# Design review: a helical minibinder against a Bacteroidota HIT family protein

Target, a HIT family protein from Bacteroidota: MSEMSVTCPFCNLKGEIEIICETENCIAFYDGFPVNPGHALVIPKRHIANYFELSCEEIQEMQIVLRRVKGIIDERYHPDGFNIGVNVNEAAGQSVFHVHMHLIPRYKDDVENPKGGVRGVIPHKQKY

Starting binder, 74 residues: SKQAAKEAALEILIEGMKLLAKIATEPWQKGYEKAKKVGGKAGRKIMKAARKTFFAIFDLKRKLRQLYEAIENQ

Predicted starting complex, target first:
């Protein structure tokens, strides 16, 4: 079988998934289980599990796509901020082993105490 | 049959999620533009109300997606 896994949901996006934009090596779409309105994923088209194994060209292209997606989300959803992150390996909560970068729009008062941001990946250590 | 009922349920959920996406975006945009035009404290109150409605629809769509995945994985 090709390295594009037939069971990988990011190699074969379901028809109900809303694609935001697509470039030569990257694709962006709204997350199927969004945490906030406009939650998007930016992924390489190549099936690769580990973010640190992406080529420099893939990383650059993903950043270009991320900025384009942010602009589209700004116009559609008017968020007040963003969190950006990648889960790498099971220990960090990666459950789909195809690189995906989260762009999570944030809205004023969407949580009571947002200070700390991504430090909340360990919830009891978010506040400092 | 059980398979036919499963696929019908999945199709209904997909159409429900599409409908929720369609009915959520335009009212949110209109609420945002009204809040911006009004401005100040009144504008912030309008924005808060519009956002609450938008998040409620978003949460419902998310729950429909969770049900879809649960049925699909049976």
């Amino acid at each position: 079988m090709s390295e594009m896994s037939v069971t990988c949901p990011f190699c074969n996006l379901k028809g109900e998934i809303e694609i935001i934009c697509e470039t030569e090596n990257c694709i962006a779409f709204y997350d199927g289980f969004p945490v906030n309105p406009g939650h998007a994923l930016v992924i390489p088209k190549r099936h690769i599990a580990n973010y640190f194994e992406l080529s420099c060209e893939e990383i650059q292209e993903m950043q270009i796509v991320l900025r384009r997606v942010k602009g589209i989300i700004d116009e559609r959803y008017h968020p007040d901020g963003f969190n950006i992150g990648v889960n790498v390996n099971e220990a960090a909560g990666q459950s789909v082993f195809h690189v995906h970068m989260h762009l999570i729009p944030r809205y004023k008062d969407d949580v009571e105490n947002p200070k700390g941001g991504v430090r909340g990946v360990i919830p009891h250590k978010q506040k400092y | 049959s059980k398979q036919a009922a499963k696929e019908a349920a999945l199709e209904i959920l997909i159409e429900g999620m599409k409908l929720l996406a369609k009915i959520a975006t335009e009212p949110w945009q209109k609420g945002y533009e009204k809040a911006k035009k009004v401005g100040g404290k009144a504008g912030r109150k309008i924005m808060k109300a519009a956002r609450k409605t938008f998040f409620a629809i978003f949460d419902l769509k998310r729950k429909l997606r969770q049900l879809y995945e649960a049925i699909e994985n049976q």

The site on the target consisted mostly of loops: Lys14 to Glu16, a largely nonpolar stretch from Gly32 to Gly38, and Tyr107 with the acidic Asp109 and Asp110. It also included helical Arg76 and Tyr77 and the adjoining His78. All structures and outcomes here were computed, and none was measured.

## The binder's two helices

Tyr32His/Phe54Ile/Glu72Pro lost predicted binding strength against the starting design. Neither binder could be placed reliably on the target, so contacts offered no explanation. Proline may have disturbed the end of helix 2, but its effect was not isolated.

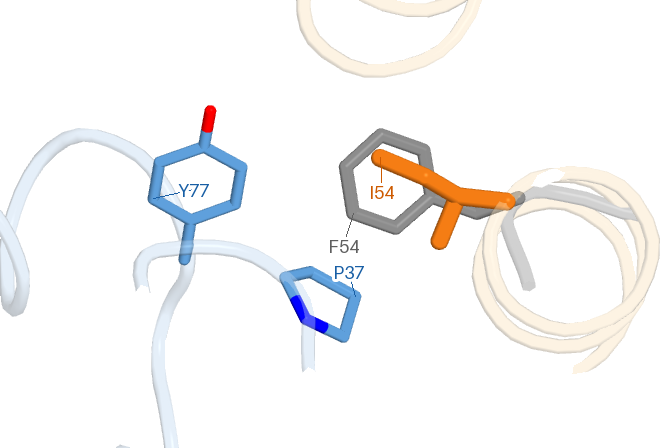
Phe54Ile beside target Pro37 and Tyr77, with the old side chain gray, the new one orange and target residues blue. Throughout, dashed lines are the polar contacts of just the one model drawn; some don't hold up in repeat predictions, and the text doesn't count them.

Glu69Met, compared with the starting design, came out about equivalent in the prediction. Removing this charge from helix 2 left the binder's placement uncertain.

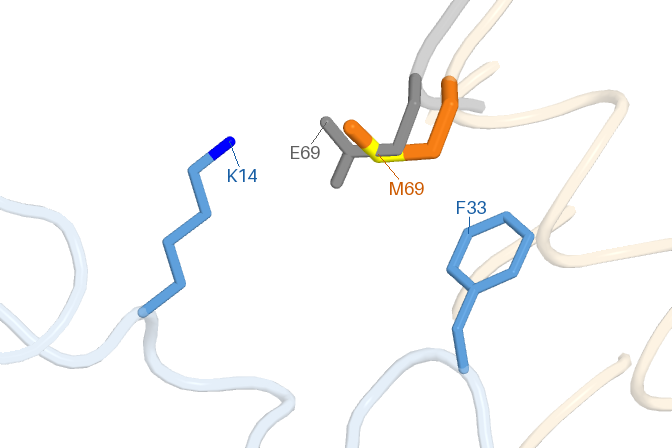
Glu69Met with target Lys14 and Phe33.

Introducing Ile14Thr left predicted affinity essentially unchanged. With a smaller, more polar side chain at this helix 1 position, there was still no dependable binding mode.

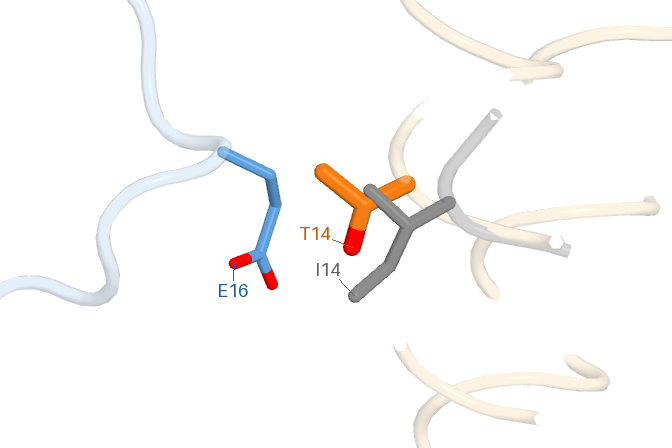
Ile14Thr with target Glu16.

With Tyr32Leu, the modelled complex was weaker. Helix 1 lost an aromatic ring and its hydroxyl, but the docking was too uncertain to show why that mattered. The starting design remained the best so far.

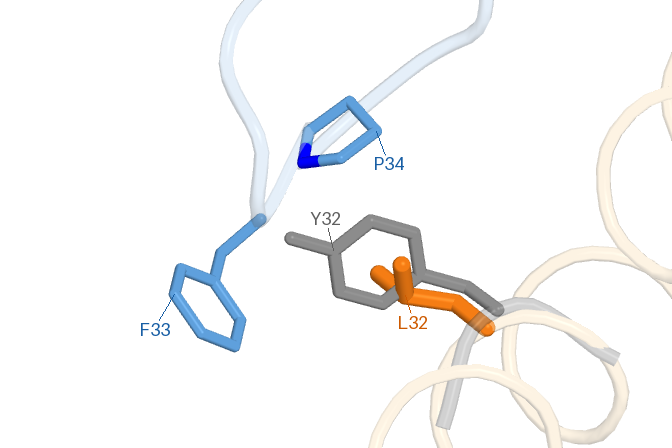
Tyr32Leu near target Phe33 and Pro34, with the old binder overlaid on the new pose.

The Phe55Leu form was predicted to perform far better than the starting design and was carried forward. The binder now had a credible placement, with Leu55 on helix 2 resting against target Pro37, Tyr107 and Asp110. Leucine is hydrophobic but smaller than phenylalanine, which may have let the helix settle against these loops.

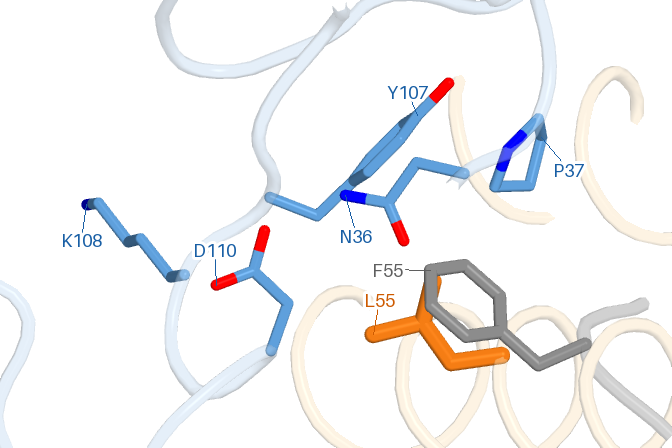
Phe55Leu among target Asn36, Pro37, Tyr107, Lys108 and Asp110.

## Helix 2 and the target's Gly32–Gly38 loop

Ala70Glu roughly kept the predicted strength of the best design so far and was not retained. Neither side chain, near the end of helix 2, made lasting contact with the target.

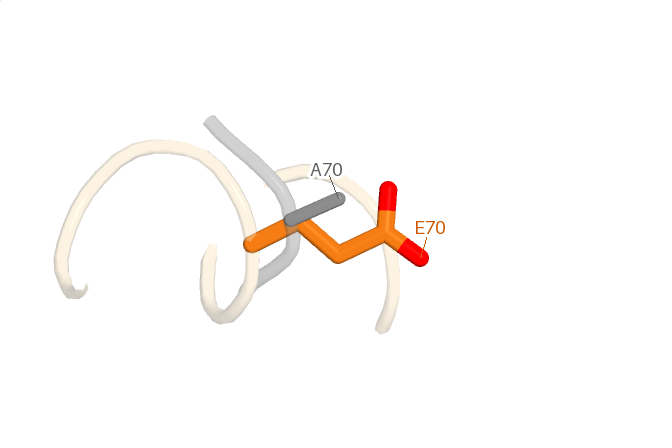
Ala70Glu, with no target residue close enough to draw.

Phe58Met came out far better than the best design so far in the prediction and was kept. Binder Phe58 had lain across target Pro34, Val35, Asn36 and Pro37, whereas Met58 touched only Pro34.

The binder also shifted, bringing Ile14, Met17 and Lys18 of helix 1 against target Glu16. In exchange, binder Arg51 left target Tyr107 and Lys108, and binder Phe54 left target Tyr77. The flexible methionine probably helped by allowing a better overall fit, even though its own footprint shrank.

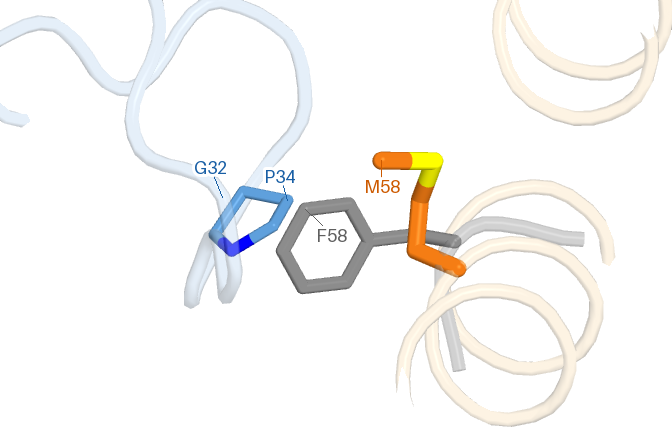
Phe58Met near target Gly32 and Pro34, with the old binder overlaid on the new pose.

Introducing Ala70Glu into this new background again left expected affinity about the same, and it was set aside. Even after the shift, the position had no consistent partner on the target.

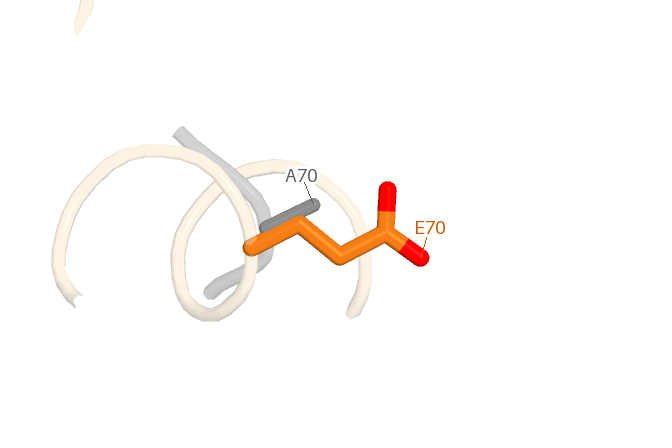
Ala70Glu, without any target residue in drawing range.

## Contacts around target Phe33, Asn36 and His78

With Gln29Asp, the modelled complex was far weaker. Binder Gln29 on helix 1 had hydrogen-bonded to target His78, while Asp29 held no stable contact and the binder docked differently. Aspartate is shorter, charged and lacks the amide donor, so it plausibly could not replace that link.

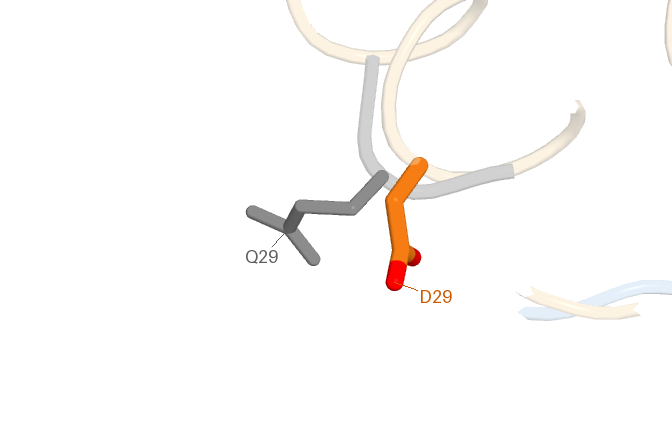
Gln29Asp, with the old binder overlaid on the new pose and no target residue near enough to show.

The Ile12Ala/Pro27Leu/Arg62Lys form performed better in the prediction than the best design so far, and all three changes were carried forward. Binder positions 12 and 27 in helix 1 had no persistent target contact before or after. Lys62 on helix 2 lay against target Phe33 as arginine had, and binder Arg44 lost its packing with target Lys108. These contacts did not explain the gain. Replacing proline may have steadied helix 1, but no single change could be credited.

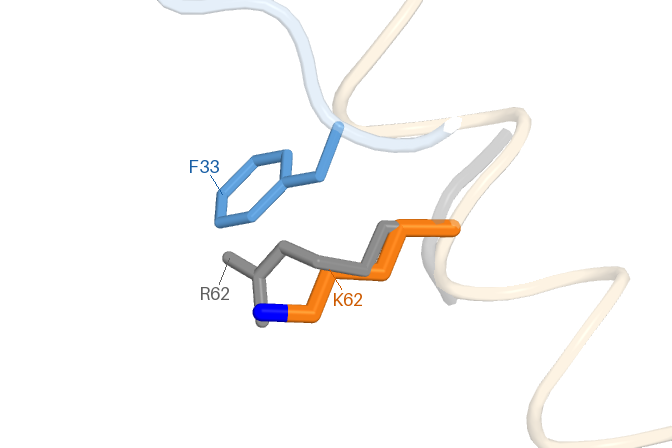
Arg62Lys with target Phe33.

Lys18Leu/Arg51Leu/Leu55Phe lost a great deal of predicted strength. Binder Leu18 still met target Glu16, and Phe55 added target Asn36 to the Val35 contact that Leu55 had made. Binder Arg51 had hydrogen-bonded to target Asn36 and packed against it and Asp110, whereas Leu51 simply leaned on Pro37 and Asp110.

Elsewhere, binder Thr25 left target Arg76, and binder Trp28 lost its bond to the target Tyr77 backbone. New contacts from binder Tyr32 to target Asp80 and Tyr107, and from binder Arg44 to target Asp109, evidently did not compensate. Either the missing hydrogen bonds or the restored bulk at position 55 could have contributed.

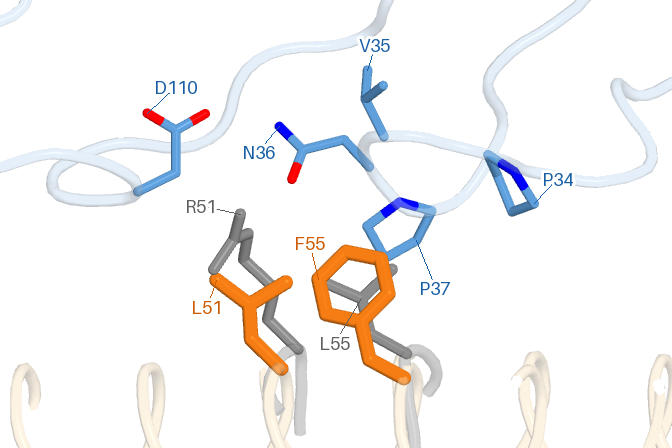
Arg51Leu/Leu55Phe with target Pro34, Val35, Asn36, Pro37 and Asp110.

Arg51His alone was computed to be far worse than the best design so far. The binder adopted another pose, in which His51 packed against and hydrogen-bonded to target Tyr77 instead of Asn36. This suggested that arginine's reach and hydrogen-bond donors, and perhaps its charge near target Asp110, helped hold helix 2 in place.

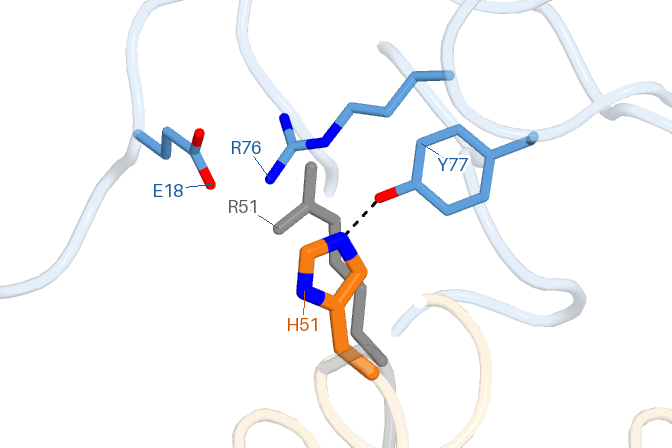
Arg51His near target Glu18, Arg76 and Tyr77, with the old binder overlaid on the new pose.

Introducing Lys62Leu made little difference to predicted affinity, so lysine stayed. Leucine also rested on target Phe33, suggesting that this contact did not need a charge. Binder Arg44 regained packing with target Lys108, at the price of bringing two positive charges together.

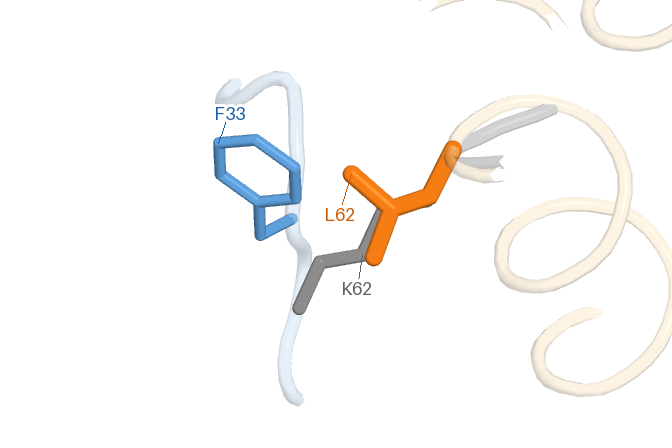
Lys62Leu with target Phe33.

With Phe54Tyr, the modelled complex was about as tight as before, and phenylalanine stayed. The helix 2 ring kept its contact with target Pro37 and also reached Pro34, without evident benefit.

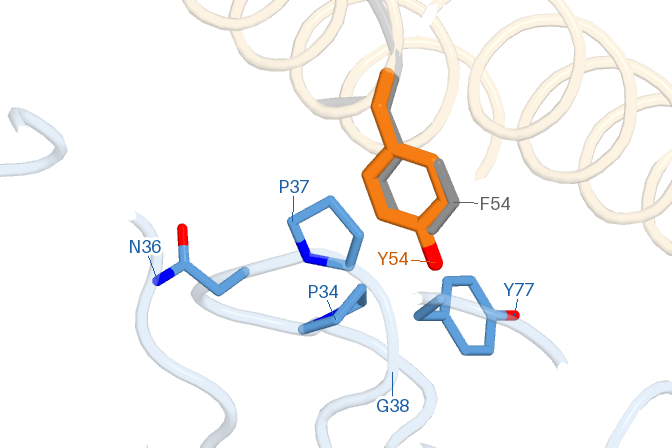
Phe54Tyr with target Pro34, Asn36, Pro37, Gly38 and Tyr77.

The Lys62Asn form was predicted to be on a par with the best design so far and was not adopted. Asn62 still touched target Phe33 and hydrogen-bonded to the Gly32 backbone, while binder Arg51 gained a bond to the target Val35 backbone. Such bonds may only have repaid the cost of displacing water.

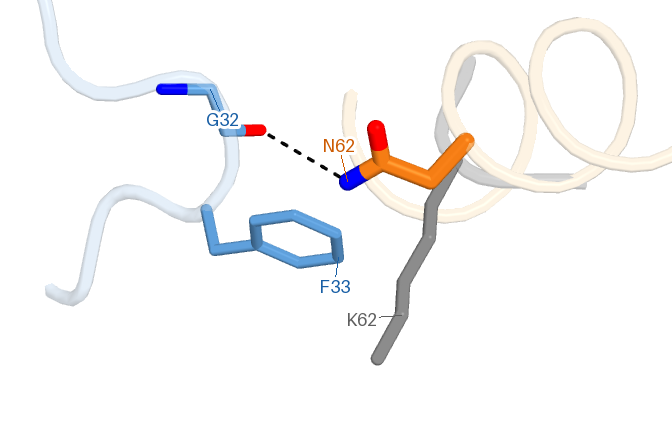
Lys62Asn with target Gly32 and Phe33.

## The target's Lys14–Glu16 loop and Tyr77 patch

Ile14Trp sharply reduced the predicted strength of the interaction. Binder Ile14 had sat against target Gly15 and Glu16, and tryptophan extended this to Lys14. Binder Arg65 gained packing with target Glu16, but the salt bridge from binder Glu69 to target Lys14 disappeared. The large ring may have crowded this loop.

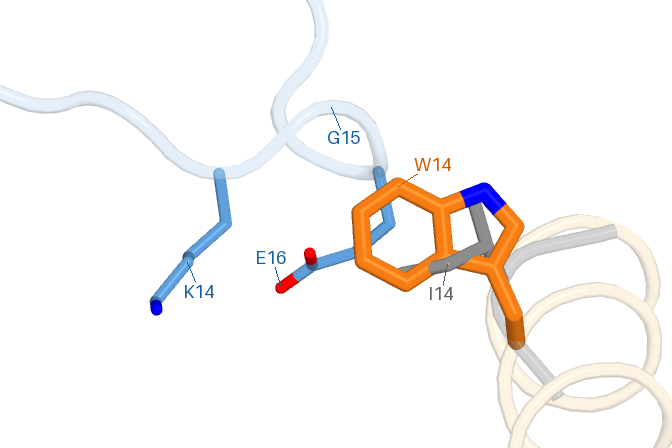
Ile14Trp with target Lys14, Gly15 and Glu16.

Glu69Asp was computed to be about equivalent to the best design so far, and glutamate stayed. The shorter acid gave up the salt bridge and only grazed target Lys14. That bridge therefore seemed dispensable, and its loss alone was unlikely to explain the Ile14Trp result.

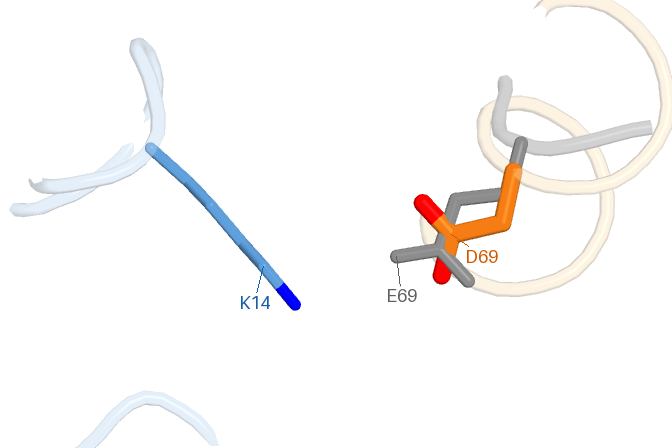
Glu69Asp with target Lys14.

Introducing Met17Lys/Trp28Val/Glu69Tyr greatly decreased predicted affinity. Binder Lys17 added a salt bridge to its contact with target Glu16, while Tyr69 lost hold of target Lys14. Binder Trp28 had spanned target Pro37, Tyr77 and Tyr107 and hydrogen-bonded to the Tyr77 backbone. Valine kept only the packing with Tyr77.

The bonds from binder Gln29 to the target Arg76 backbone and from binder Arg51 to target Asn36 also went, as did binder Ile14's contact with target Gly15. Binder Arg51 gained packing with target Pro37 and Tyr107, and binder Arg65 with target Phe33. Losing the tryptophan was a plausible cause of the decline, though it was not tested alone.

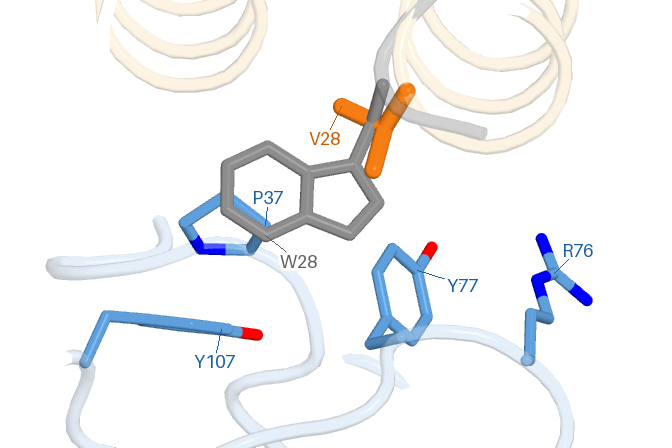
Trp28Val with target Pro37, Arg76, Tyr77 and Tyr107.

With Ile14Lys/Thr25Leu/Lys61Arg, the modelled complex was far weaker, and the binder sat differently. Its position 14 came away from target Gly15 and Glu16. Binder Thr25 had packed against target Arg76 and Tyr77 and hydrogen-bonded to the latter, whereas Leu25 lay on target Tyr107 and Asp110. Binder position 61 went from brushing target Glu16 and Gly32 to brushing His78. Adding charge at 14 or removing the hydroxyl at 25 could have dislodged helix 1, but the effects could not be separated.

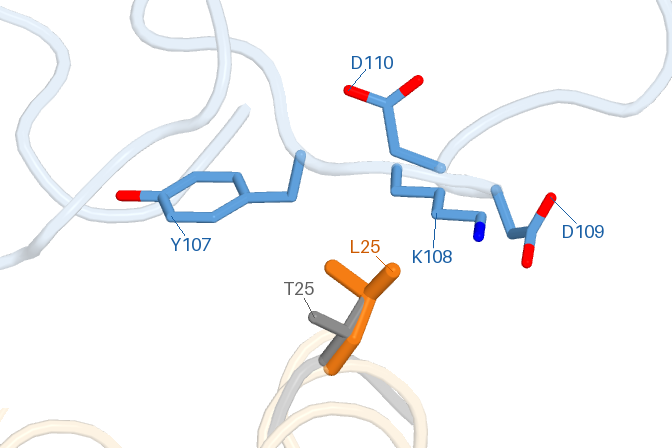
Thr25Leu near target Tyr107, Lys108, Asp109 and Asp110, with the old binder overlaid on the new pose.

## The whole interface

The best design overall carried Ile12Ala/Pro27Leu/Phe55Leu/Phe58Met/Arg62Lys. It had a confidently modelled interface and was predicted to bind far better than the start.

Final binder: SKQAAKEAALEALIEGMKLLAKIATELWQKGYEKAKKVGGKAGRKIMKAARKTFLAIMDLKKKLRQLYEAIENQ

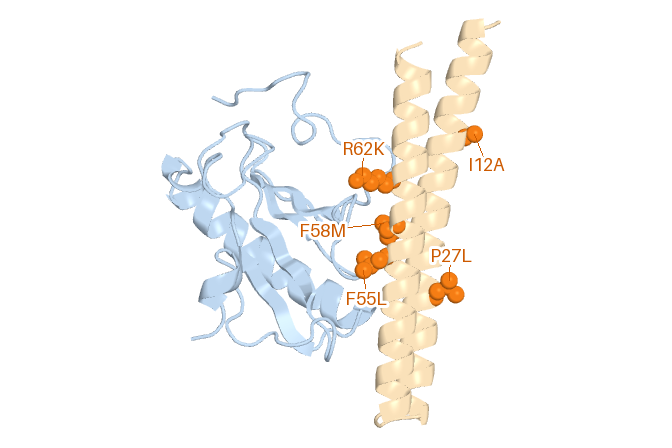
The final complex, with the target pale blue, the binder pale orange and side chains that differ from the start as orange spheres.

On helix 2, the predictions favored medium-sized, nonaromatic hydrophobic side chains at positions 55 and 58, with leucine against target Val35 and methionine against Pro34. They also favored the long, hydrogen-bonding Arg51 beside target Asn36 and Asp110. Binder position 54 accepted phenylalanine or tyrosine over target Pro37, while positions 62, 69 and 70 tolerated the single changes tried.

On helix 1, they favored a compact Ile14 against target Gly15 and Glu16, and a neutral amide, Gln29, near target Arg76 and His78. The small, polar Thr25 and broad, aromatic Trp28 at target Tyr77 also appeared worth keeping, as did binder Met17 and Lys18 at target Glu16, although these were altered only in combinations.

The predictions argued against phenylalanine at binder positions 55 and 58, tryptophan at 14, aspartate at 29 and histidine at 51. Overall, they favored side chains that let both helices sit on the target together over those that merely added local contacts.